Engineer: The chemical problem is to bury greasy side chains on a mostly helical surface while satisfying the polar and charged groups scattered among them. The target is a bacterial DUF5615 domain-containing protein, and the binder is a 76-residue minibinder.

Target sequence: MKLLIDENISPIVTEHLRSLGYDVKSIRECCKGYDDEKVVEIALHEERTIITYDLDFGDLYRNFGVSSIILRLRTRNPAIAVKYLVSYLLIMKEHQIDMKGKLAVVTEGKIRTIG

Starting binder: QIDELIKKTEKAVAKEKDSSKKIQFLALGMAVLAVVMGLDEADRLFERANNSKDLKEAKKLYKELKKLWEEYKKNN

A model of the two together, with the target as the first chain:
């Protein structure tokens, strides 16, 4: 699974996911200041799943079908973000679920998937 | 593969010089171990380490979590 991490997510999360072997592209590294539509273009072109805190990606998913994981967590602490993101990614792998064309909203209590 | 995660976590901690970042790397590794085990005790150890500002305490909690992981593997 190829990931695209939104600019507002801590670089420590990106570093840790890469150390776990994920294919991660970071907007902060390549594409500072890109608006959400440019981020969507990258994700669609490179077939990457967007990782973001921004609920506005729900509308971008509906408009463009971009694969997205929205983290709706009580905190933006990097270890917490990794905990819930990796939990979701492992569930997807275990059930052989493809993120293509799906939107997931991940919270501490449950995961909602649309698509 | 989890044993590889443990090795990578410990390598990253050893390579890093800043105590605050060492704690962050320990907490990140512990987060994944806690997810895999799904045990309340593993979650509590992770949360205590993640909220700690004391590297010695965080290392102690990490060692406790590794011990729990070894017990988990025997039963699963």
């Amino acid at each position: 699974m190829k990931l695209l991490i939104d600019e507002n997510i801590s670089p420590i999360v990106t570093e840790h996911l890469r150390s776990l072997g994920y294919d991660v592209k970071s907007i902060r590294e390549c594409c500072k200041g890109y608006d959400d539509e440019k981020v969507v273009e990258i994700a669609l072109h490179e077939e990457r799943t967007i990782i973001t805190y921004d609920l506005d990606f729900g509308d971008l998913y509906r408009n463009f079908g971009v694969s997205s994981i929205i983290l709706r967590l009580r905190t933006r602490n990097p270890a917490i973000a990794v905990k819930y993101l990796v939990s979701y990614l492992l569930i997807m792998k275990e059930h052989q679920i493809d993120m293509k064309g799906k939107l997931a909203v991940v919270t501490e209590g449950k995961i909602r998937t649309i698509g | 593969q989890i044993d590889e995660l443990i090795k990578k976590t410990e390598k990253a901690v050893a390579k890093e010089k800043d105590s605050s970042k060492k704690i962050q790397f320990l907490a990140l590794g512990m987060a994944v171990l806690a997810v895999v085990m799904g045990l309340d005790e593993a979650d509590r150890l992770f949360e205590r380490a993640n909220n700690s500002k004391d590297l010695k305490e965080a290392k102690k909690l990490y060692k406790e979590l590794k011990k729990l992981w070894e017990e988990y593997k025997k039963n699963n």

How do they meet?

Analyst: Every structure and binding outcome here is computed, with nothing measured. On the binder's second helix, Leu28 rests against target Ile12, His16, Ala79 and Val82, while Ala31 and Val35 meet target Lys83. On its third, Phe46 covers target Ala79, Ile80 and Lys83, Asp43 forms a salt bridge with that lysine, and Asn50 hydrogen-bonds to target Asn77. Binder Lys8 hydrogen-bonds to the backbone of target Ser19.

Engineer: Each trial changes one binder residue in the baseline, the best design so far. Would methionine in place of Leu65 be a predicted gain or loss for binding?

Analyst: Neither, so the baseline stays. This position on the fourth helix makes no lasting contact with the target as either residue, which probably explains the indifference.

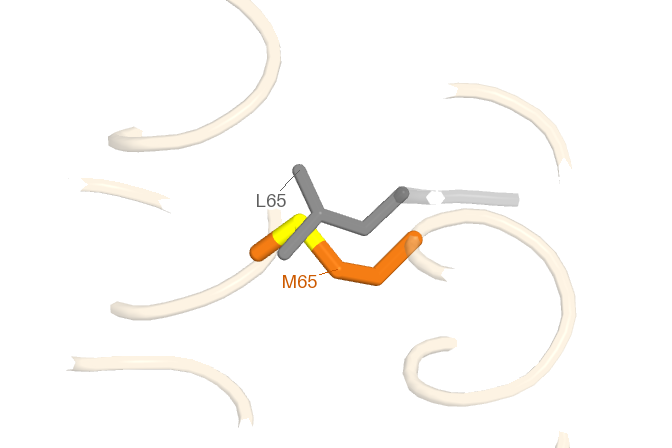
Methionine in place of Leu65, with the old side chain gray and the new one orange; target residues, blue in these close-ups, are too distant to appear. Here and below, any dashes link polar atoms that lie close in one sampled model; the text counts only contacts that most of the models share.

Engineer: Does methionine in place of Leu5 weaken predicted binding?

Analyst: No, it strengthens it. Leucine on the first helix only grazes target Leu20, whereas methionine settles against it. The longer, flexible chain seems to close a hydrophobic gap. Met5 joins the baseline.

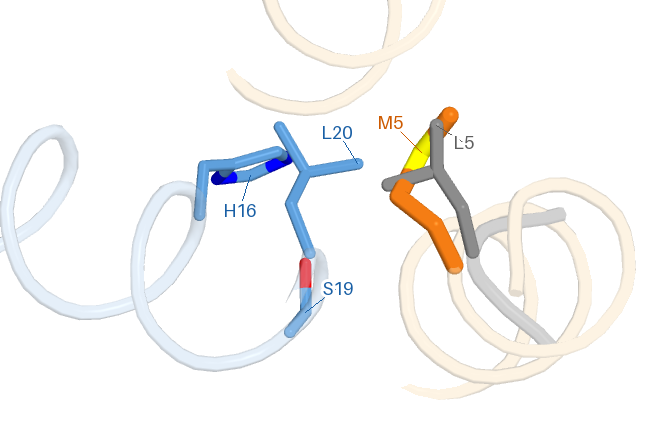
Methionine in place of Leu5 near target His16, Ser19 and Leu20, with the old binder laid onto the new pose.

Engineer: True or false: with isoleucine in place of Phe46, the binder is predicted to hold less tightly than the baseline.

Analyst: True, far less tightly, and the change is dropped. The variant has no reliable docked arrangement to inspect. The phenylalanine ring spans target Ala79, Ile80 and Lys83, and a shorter, branched side chain presumably cannot cover that patch.

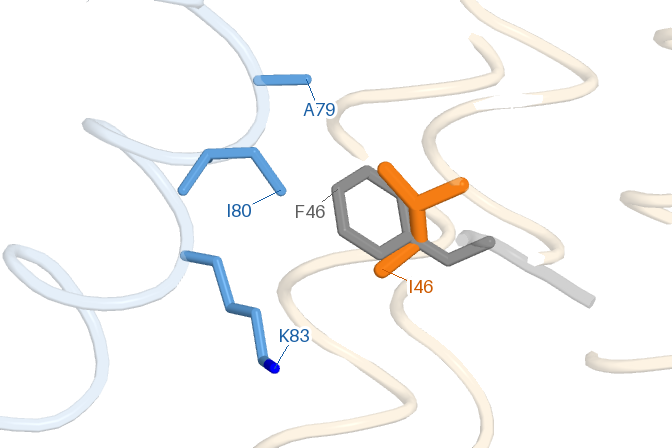
Isoleucine in place of Phe46, with target Ala79, Ile80 and Lys83.

Engineer: Is the binder improved by aspartate in place of Asn50?

Analyst: It appears not; predicted binding worsens sharply, and the complex becomes uncertain. Asn50 hydrogen-bonds to Asn77 in a target loop. Aspartate has nearly the same shape but cannot donate that kind of bond, and its charge may be costly to bury. Asn50 stays.

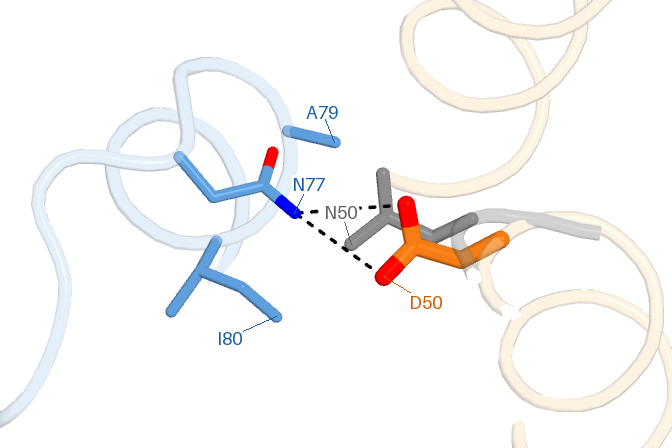
Aspartate in place of Asn50, with target Asn77, Ala79 and Ile80.

Engineer: Would phenylalanine in place of Leu28 be a gain or a loss?

Analyst: A large predicted loss, leaving no trustworthy pose. In the baseline, leucine nestles among target Ile12, His16, Pro78, Ala79 and Val82. A rigid ring is probably the wrong shape for that hollow, hydrophobic though it is, so leucine remains.

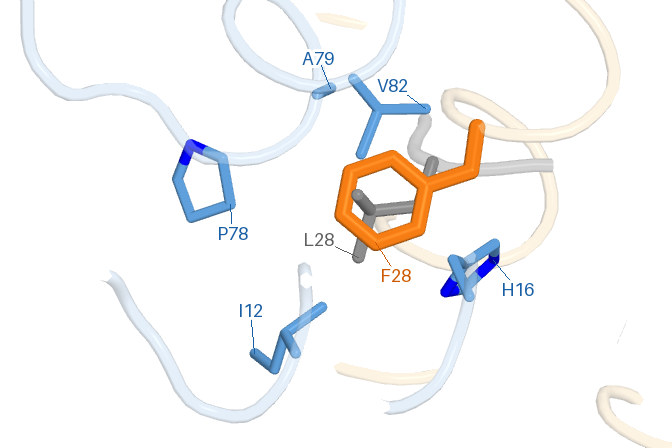
Phenylalanine in place of Leu28, with target Ile12, His16, Pro78, Ala79 and Val82.

Engineer: Does methionine in place of Phe25 make a weaker binder?

Analyst: Yes, weaker in the prediction, so Phe25 stays. Its ring on the second helix leans on target Ile12, and methionine fails to hold that contact. The salt bridge from binder Glu47 to target Lys83 also disappears, so the cost may be spread across the interface.

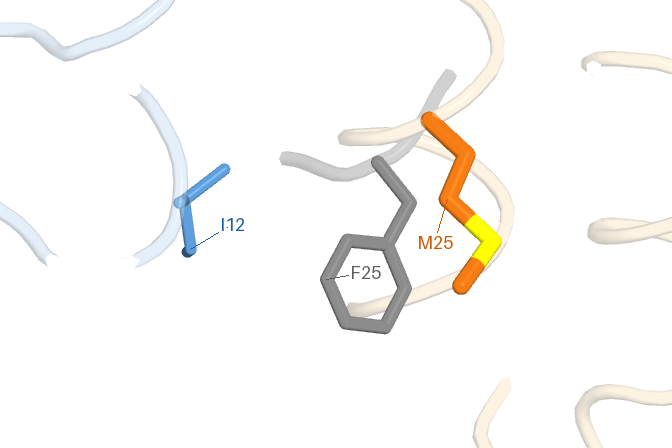
Methionine in place of Phe25, with target Ile12.

Engineer: True or false: leucine in place of Ala27 loosens the modelled binding.

Analyst: True, and by a lot; the binder no longer docks convincingly. Ala27 only brushes target Ala79, which might look like room to fill. The result suggests there is too little space for leucine, and alanine is kept.

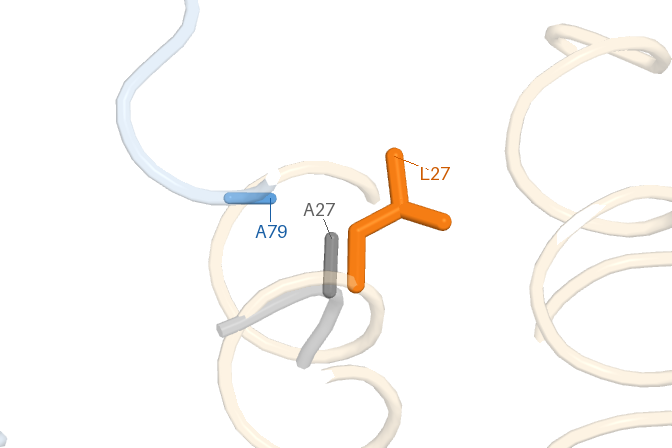
Leucine in place of Ala27, with target Ala79.

Engineer: Is the binder improved by alanine in place of Val35?

Analyst: It appears so, with a large predicted gain. Valine touches target Lys83, Val86 and Ser87, and alanine keeps the latter two. Meanwhile binder Ala31 gains target Ala79 and Val82, and binder Ala34 gains target Lys83. The smaller side chain apparently lets the second helix sit closer, outweighing the loss of the Met5 contact with target Leu20 and the Glu47 salt bridge. Ala35 enters the baseline.

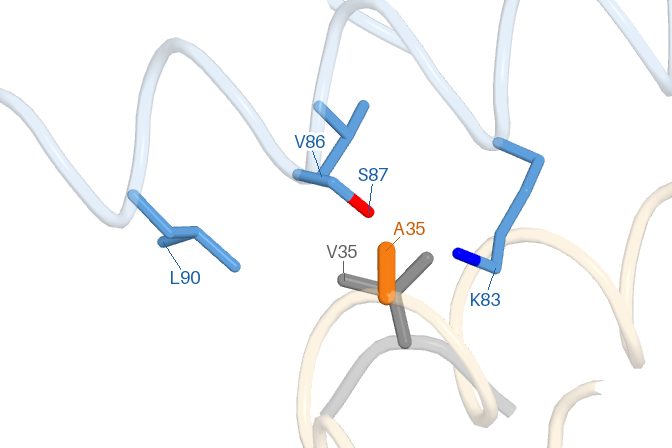
Alanine in place of Val35, with target Lys83, Val86, Ser87 and Leu90.

Engineer: Would leucine in place of Phe25 be a gain or a loss?

Analyst: Neither, as predicted, and the baseline is unchanged. Phe25 no longer holds its contact with target Ile12 in this baseline, and leucine makes none either. Unlike in the methionine trial, there seems to be little here to lose.

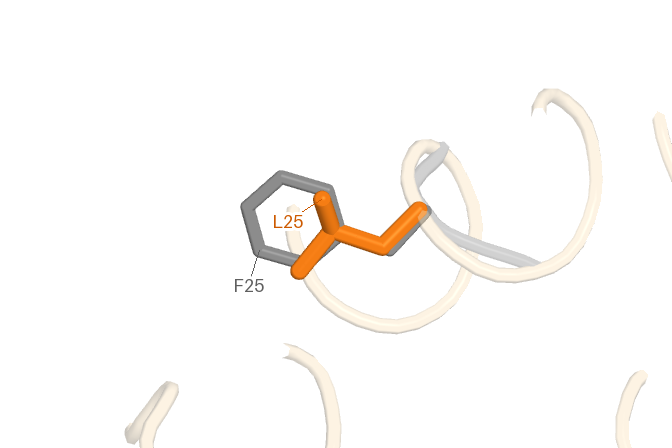
Leucine in place of Phe25, with no target residue near enough to draw.

Engineer: Does methionine in place of Gly29 weaken binding?

Analyst: No, predicted binding is stronger, and Met29 is carried forward. Neither residue steadily touches the target, but binder Met5 now lies against target Ser19 and Leu20. The effect looks indirect: replacing a flexible glycine may steady the second helix or adjust how the first sits beside it.

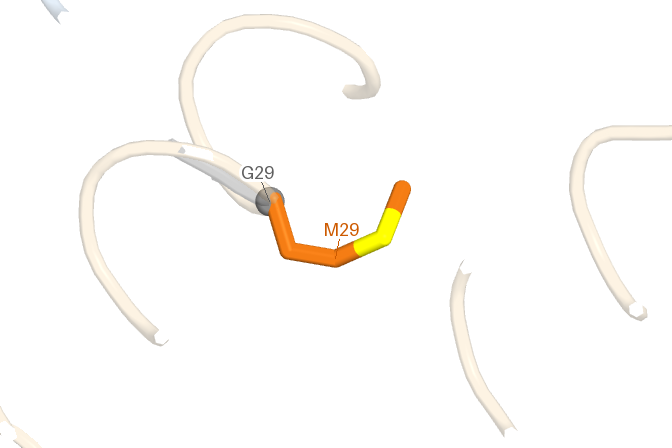
Methionine in place of Gly29, with no target residue within drawing range.

Engineer: True or false: proline in place of Ala35 gives looser binding than the baseline.

Analyst: True, much looser in the model, with no credible complex. Alanine fits against target Lys83, Val86 and Ser87. Proline lacks the backbone hydrogen a helix needs and likely distorts it just where it meets the target. Ala35 remains.

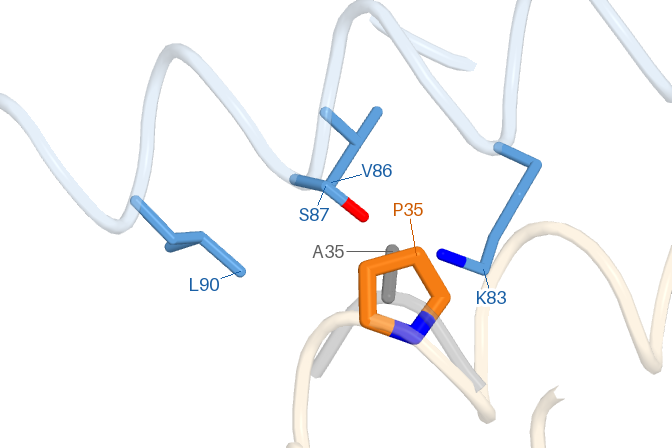
Proline in place of Ala35, laid onto the earlier design's pose, with target Lys83, Val86, Ser87 and Leu90.

Engineer: Is the binder improved by phenylalanine in place of Met5?

Analyst: It appears not; predicted binding falls steeply, so Met5 stays. The ring meets target His16 but gives up Ser19 and Leu20, and binder Ala31 loses target Ala79 and Val82. That suggests the disturbance spreads to the seating of the second helix.

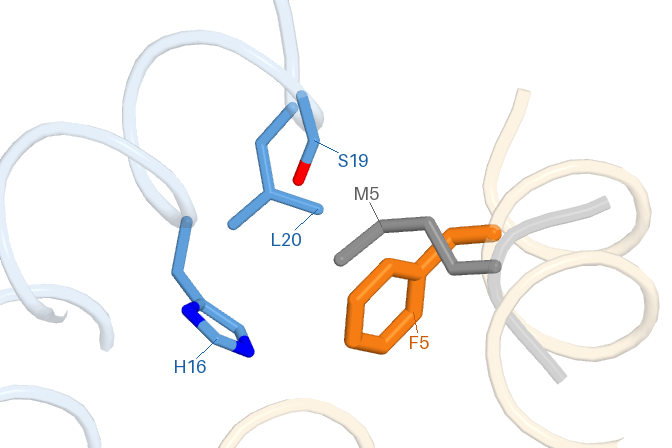
Phenylalanine in place of Met5, with target His16, Ser19 and Leu20.

Engineer: Would arginine in place of Leu28 be a gain or a loss?

Analyst: A heavy predicted loss, and it is set aside. Arginine still reaches target Ile12, His16 and Ala79, but loses Pro78, and binder Asn50 no longer bonds to target Asn77. A long, charged side chain probably suits this largely nonpolar hollow poorly, even with most contacts surviving.

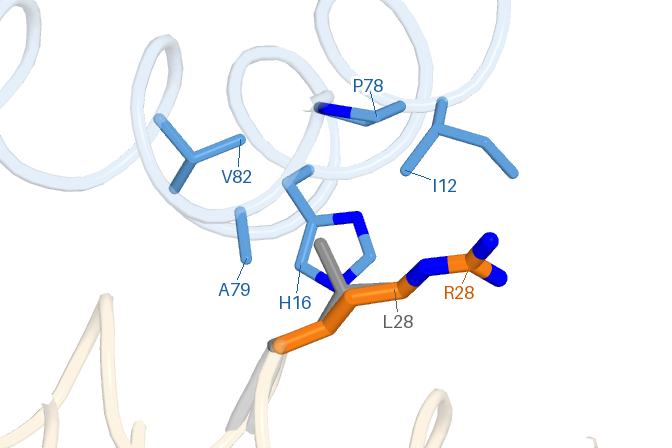
Arginine in place of Leu28, with target Ile12, His16, Pro78, Ala79 and Val82.

Engineer: Does arginine in place of Ala34 make a weaker binder?

Analyst: Yes, much weaker by prediction, and its placement becomes unreliable. Ala34 lies against target Lys83, so arginine would bring both bulk and a like charge next to that lysine. Either could be responsible. Alanine stays.

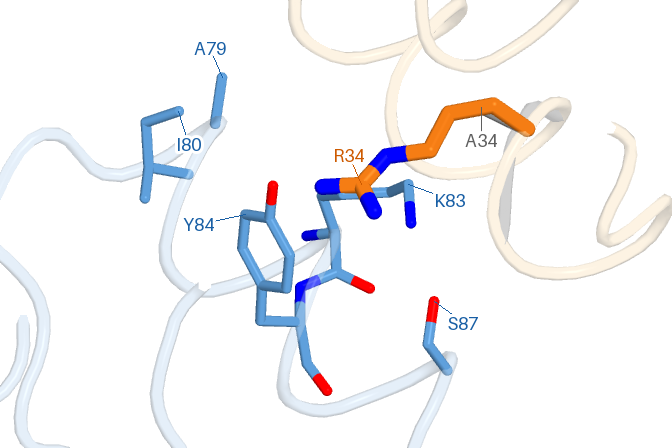
Arginine in place of Ala34, laid onto the earlier design's pose, with target Ala79, Ile80, Lys83, Tyr84 and Ser87.

Engineer: True or false: tyrosine in place of Met5 binds less tightly than the baseline.

Analyst: False; predicted binding is roughly equal, so Met5 is retained. Tyrosine keeps target Ser19 and Leu20, and both touches and hydrogen-bonds to His16. Elsewhere, binder Leu28 trades target Pro78 for Val82, Ala31 loses Val82, and Glu47 loses its hydrogen bond to target Tyr84. Gains and losses seem to cancel. A ring can evidently fit here, perhaps when anchored by the hydroxyl that phenylalanine lacks.

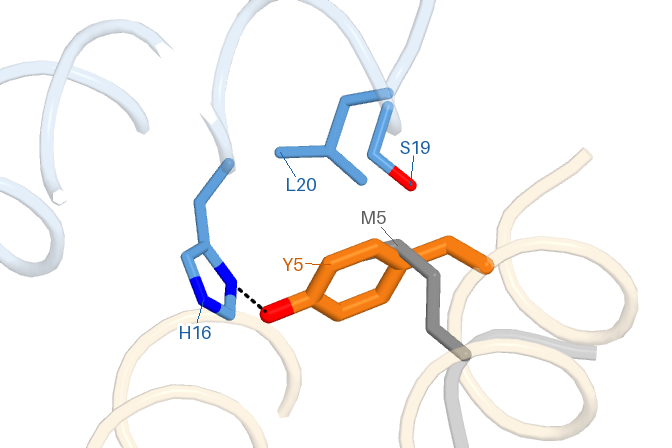
Tyrosine in place of Met5, with target His16, Ser19 and Leu20.

Engineer: Is the binder improved by methionine in place of Gln24?

Analyst: It appears not; predicted binding is far worse, with no dependable pose, so Gln24 stays. This second-helix glutamine only skims target Ile12, and so faint a contact does not explain the result.

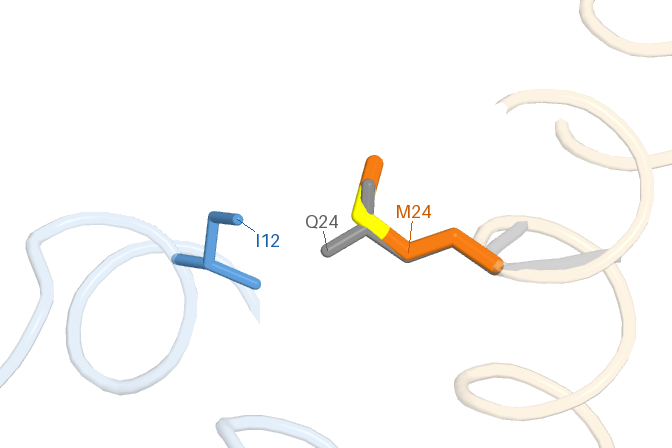
Methionine in place of Gln24, laid onto the earlier design's pose, with target Ile12.

Engineer: Would valine in place of Ala35 be a gain or a loss?

Analyst: A large predicted loss, so alanine holds. Valine probably crowds target Lys83, Val86 and Ser87, where alanine sits snugly. Earlier designs dock with valine here, yet this one, which also carries Met29, finds no convincing pose. The cost of a side chain seems to depend on the rest of the binder.

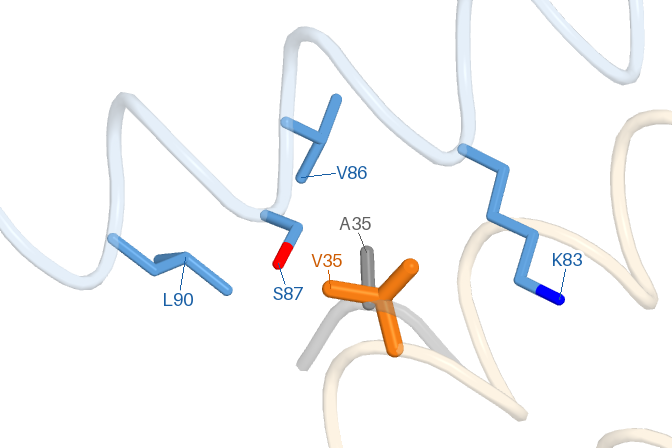
Valine in place of Ala35, with target Lys83, Val86, Ser87 and Leu90.

Engineer: Does glutamate in place of Asp43 weaken binding?

Analyst: Yes, greatly in the prediction, and the docking turns doubtful. Aspartate both rests against target Lys83 and forms a salt bridge with it. Glutamate keeps the charge, but its extra carbon may misplace the carboxylate. Asp43 stays.

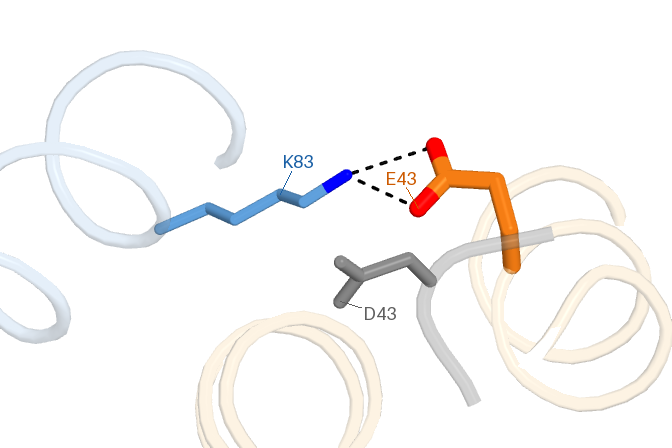
Glutamate in place of Asp43, with target Lys83.

Engineer: Which design comes out best overall?

Analyst: The one carrying Met5, Met29 and Ala35. It is predicted to bind far better than the start, and its modelled interface is confident.

Final binder: QIDEMIKKTEKAVAKEKDSSKKIQFLALMMAVLAAVMGLDEADRLFERANNSKDLKEAKKLYKELKKLWEEYKKNN

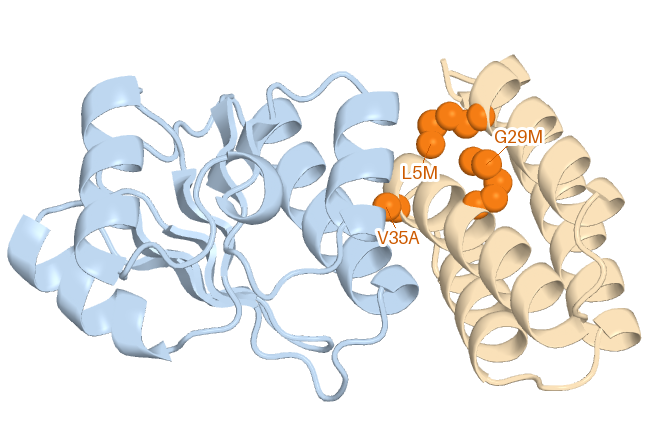
The whole final complex, with the target pale blue, the binder pale orange and the side chains that differ from the start as orange spheres.

Engineer: What does this target want from a binder?

Analyst: The predictions favor a close-fitting second helix. Binder Leu28 fills the hollow by target Ile12, His16, Pro78 and Ala79, while alanines at binder positions 31, 34 and 35 allow a close approach around target Lys83. Binder Val32 meets target Leu20, and Val36 meets target Leu90. Methionine suits binder position 5, beside target Ser19 and Leu20, with tyrosine about equal, and Met29 appears to help indirectly.

On the third helix, they favor the broad ring of Phe46 over target Ala79, Ile80 and Lys83, the short acid Asp43 paired with that lysine, and the neutral amide of Asn50 facing target Asn77. Binder Glu47 adds a hydrogen bond to target Tyr84.

On the binder, they disfavor added bulk at positions 27, 34 and 35, proline at 35, a ring or positive charge at 28, phenylalanine at 5, and methionine at 24 or 25. Even conservative-looking changes at 43, 46 and 50 are predicted to be costly, so matching the general chemistry is not enough without the right length, shape and hydrogen bonding.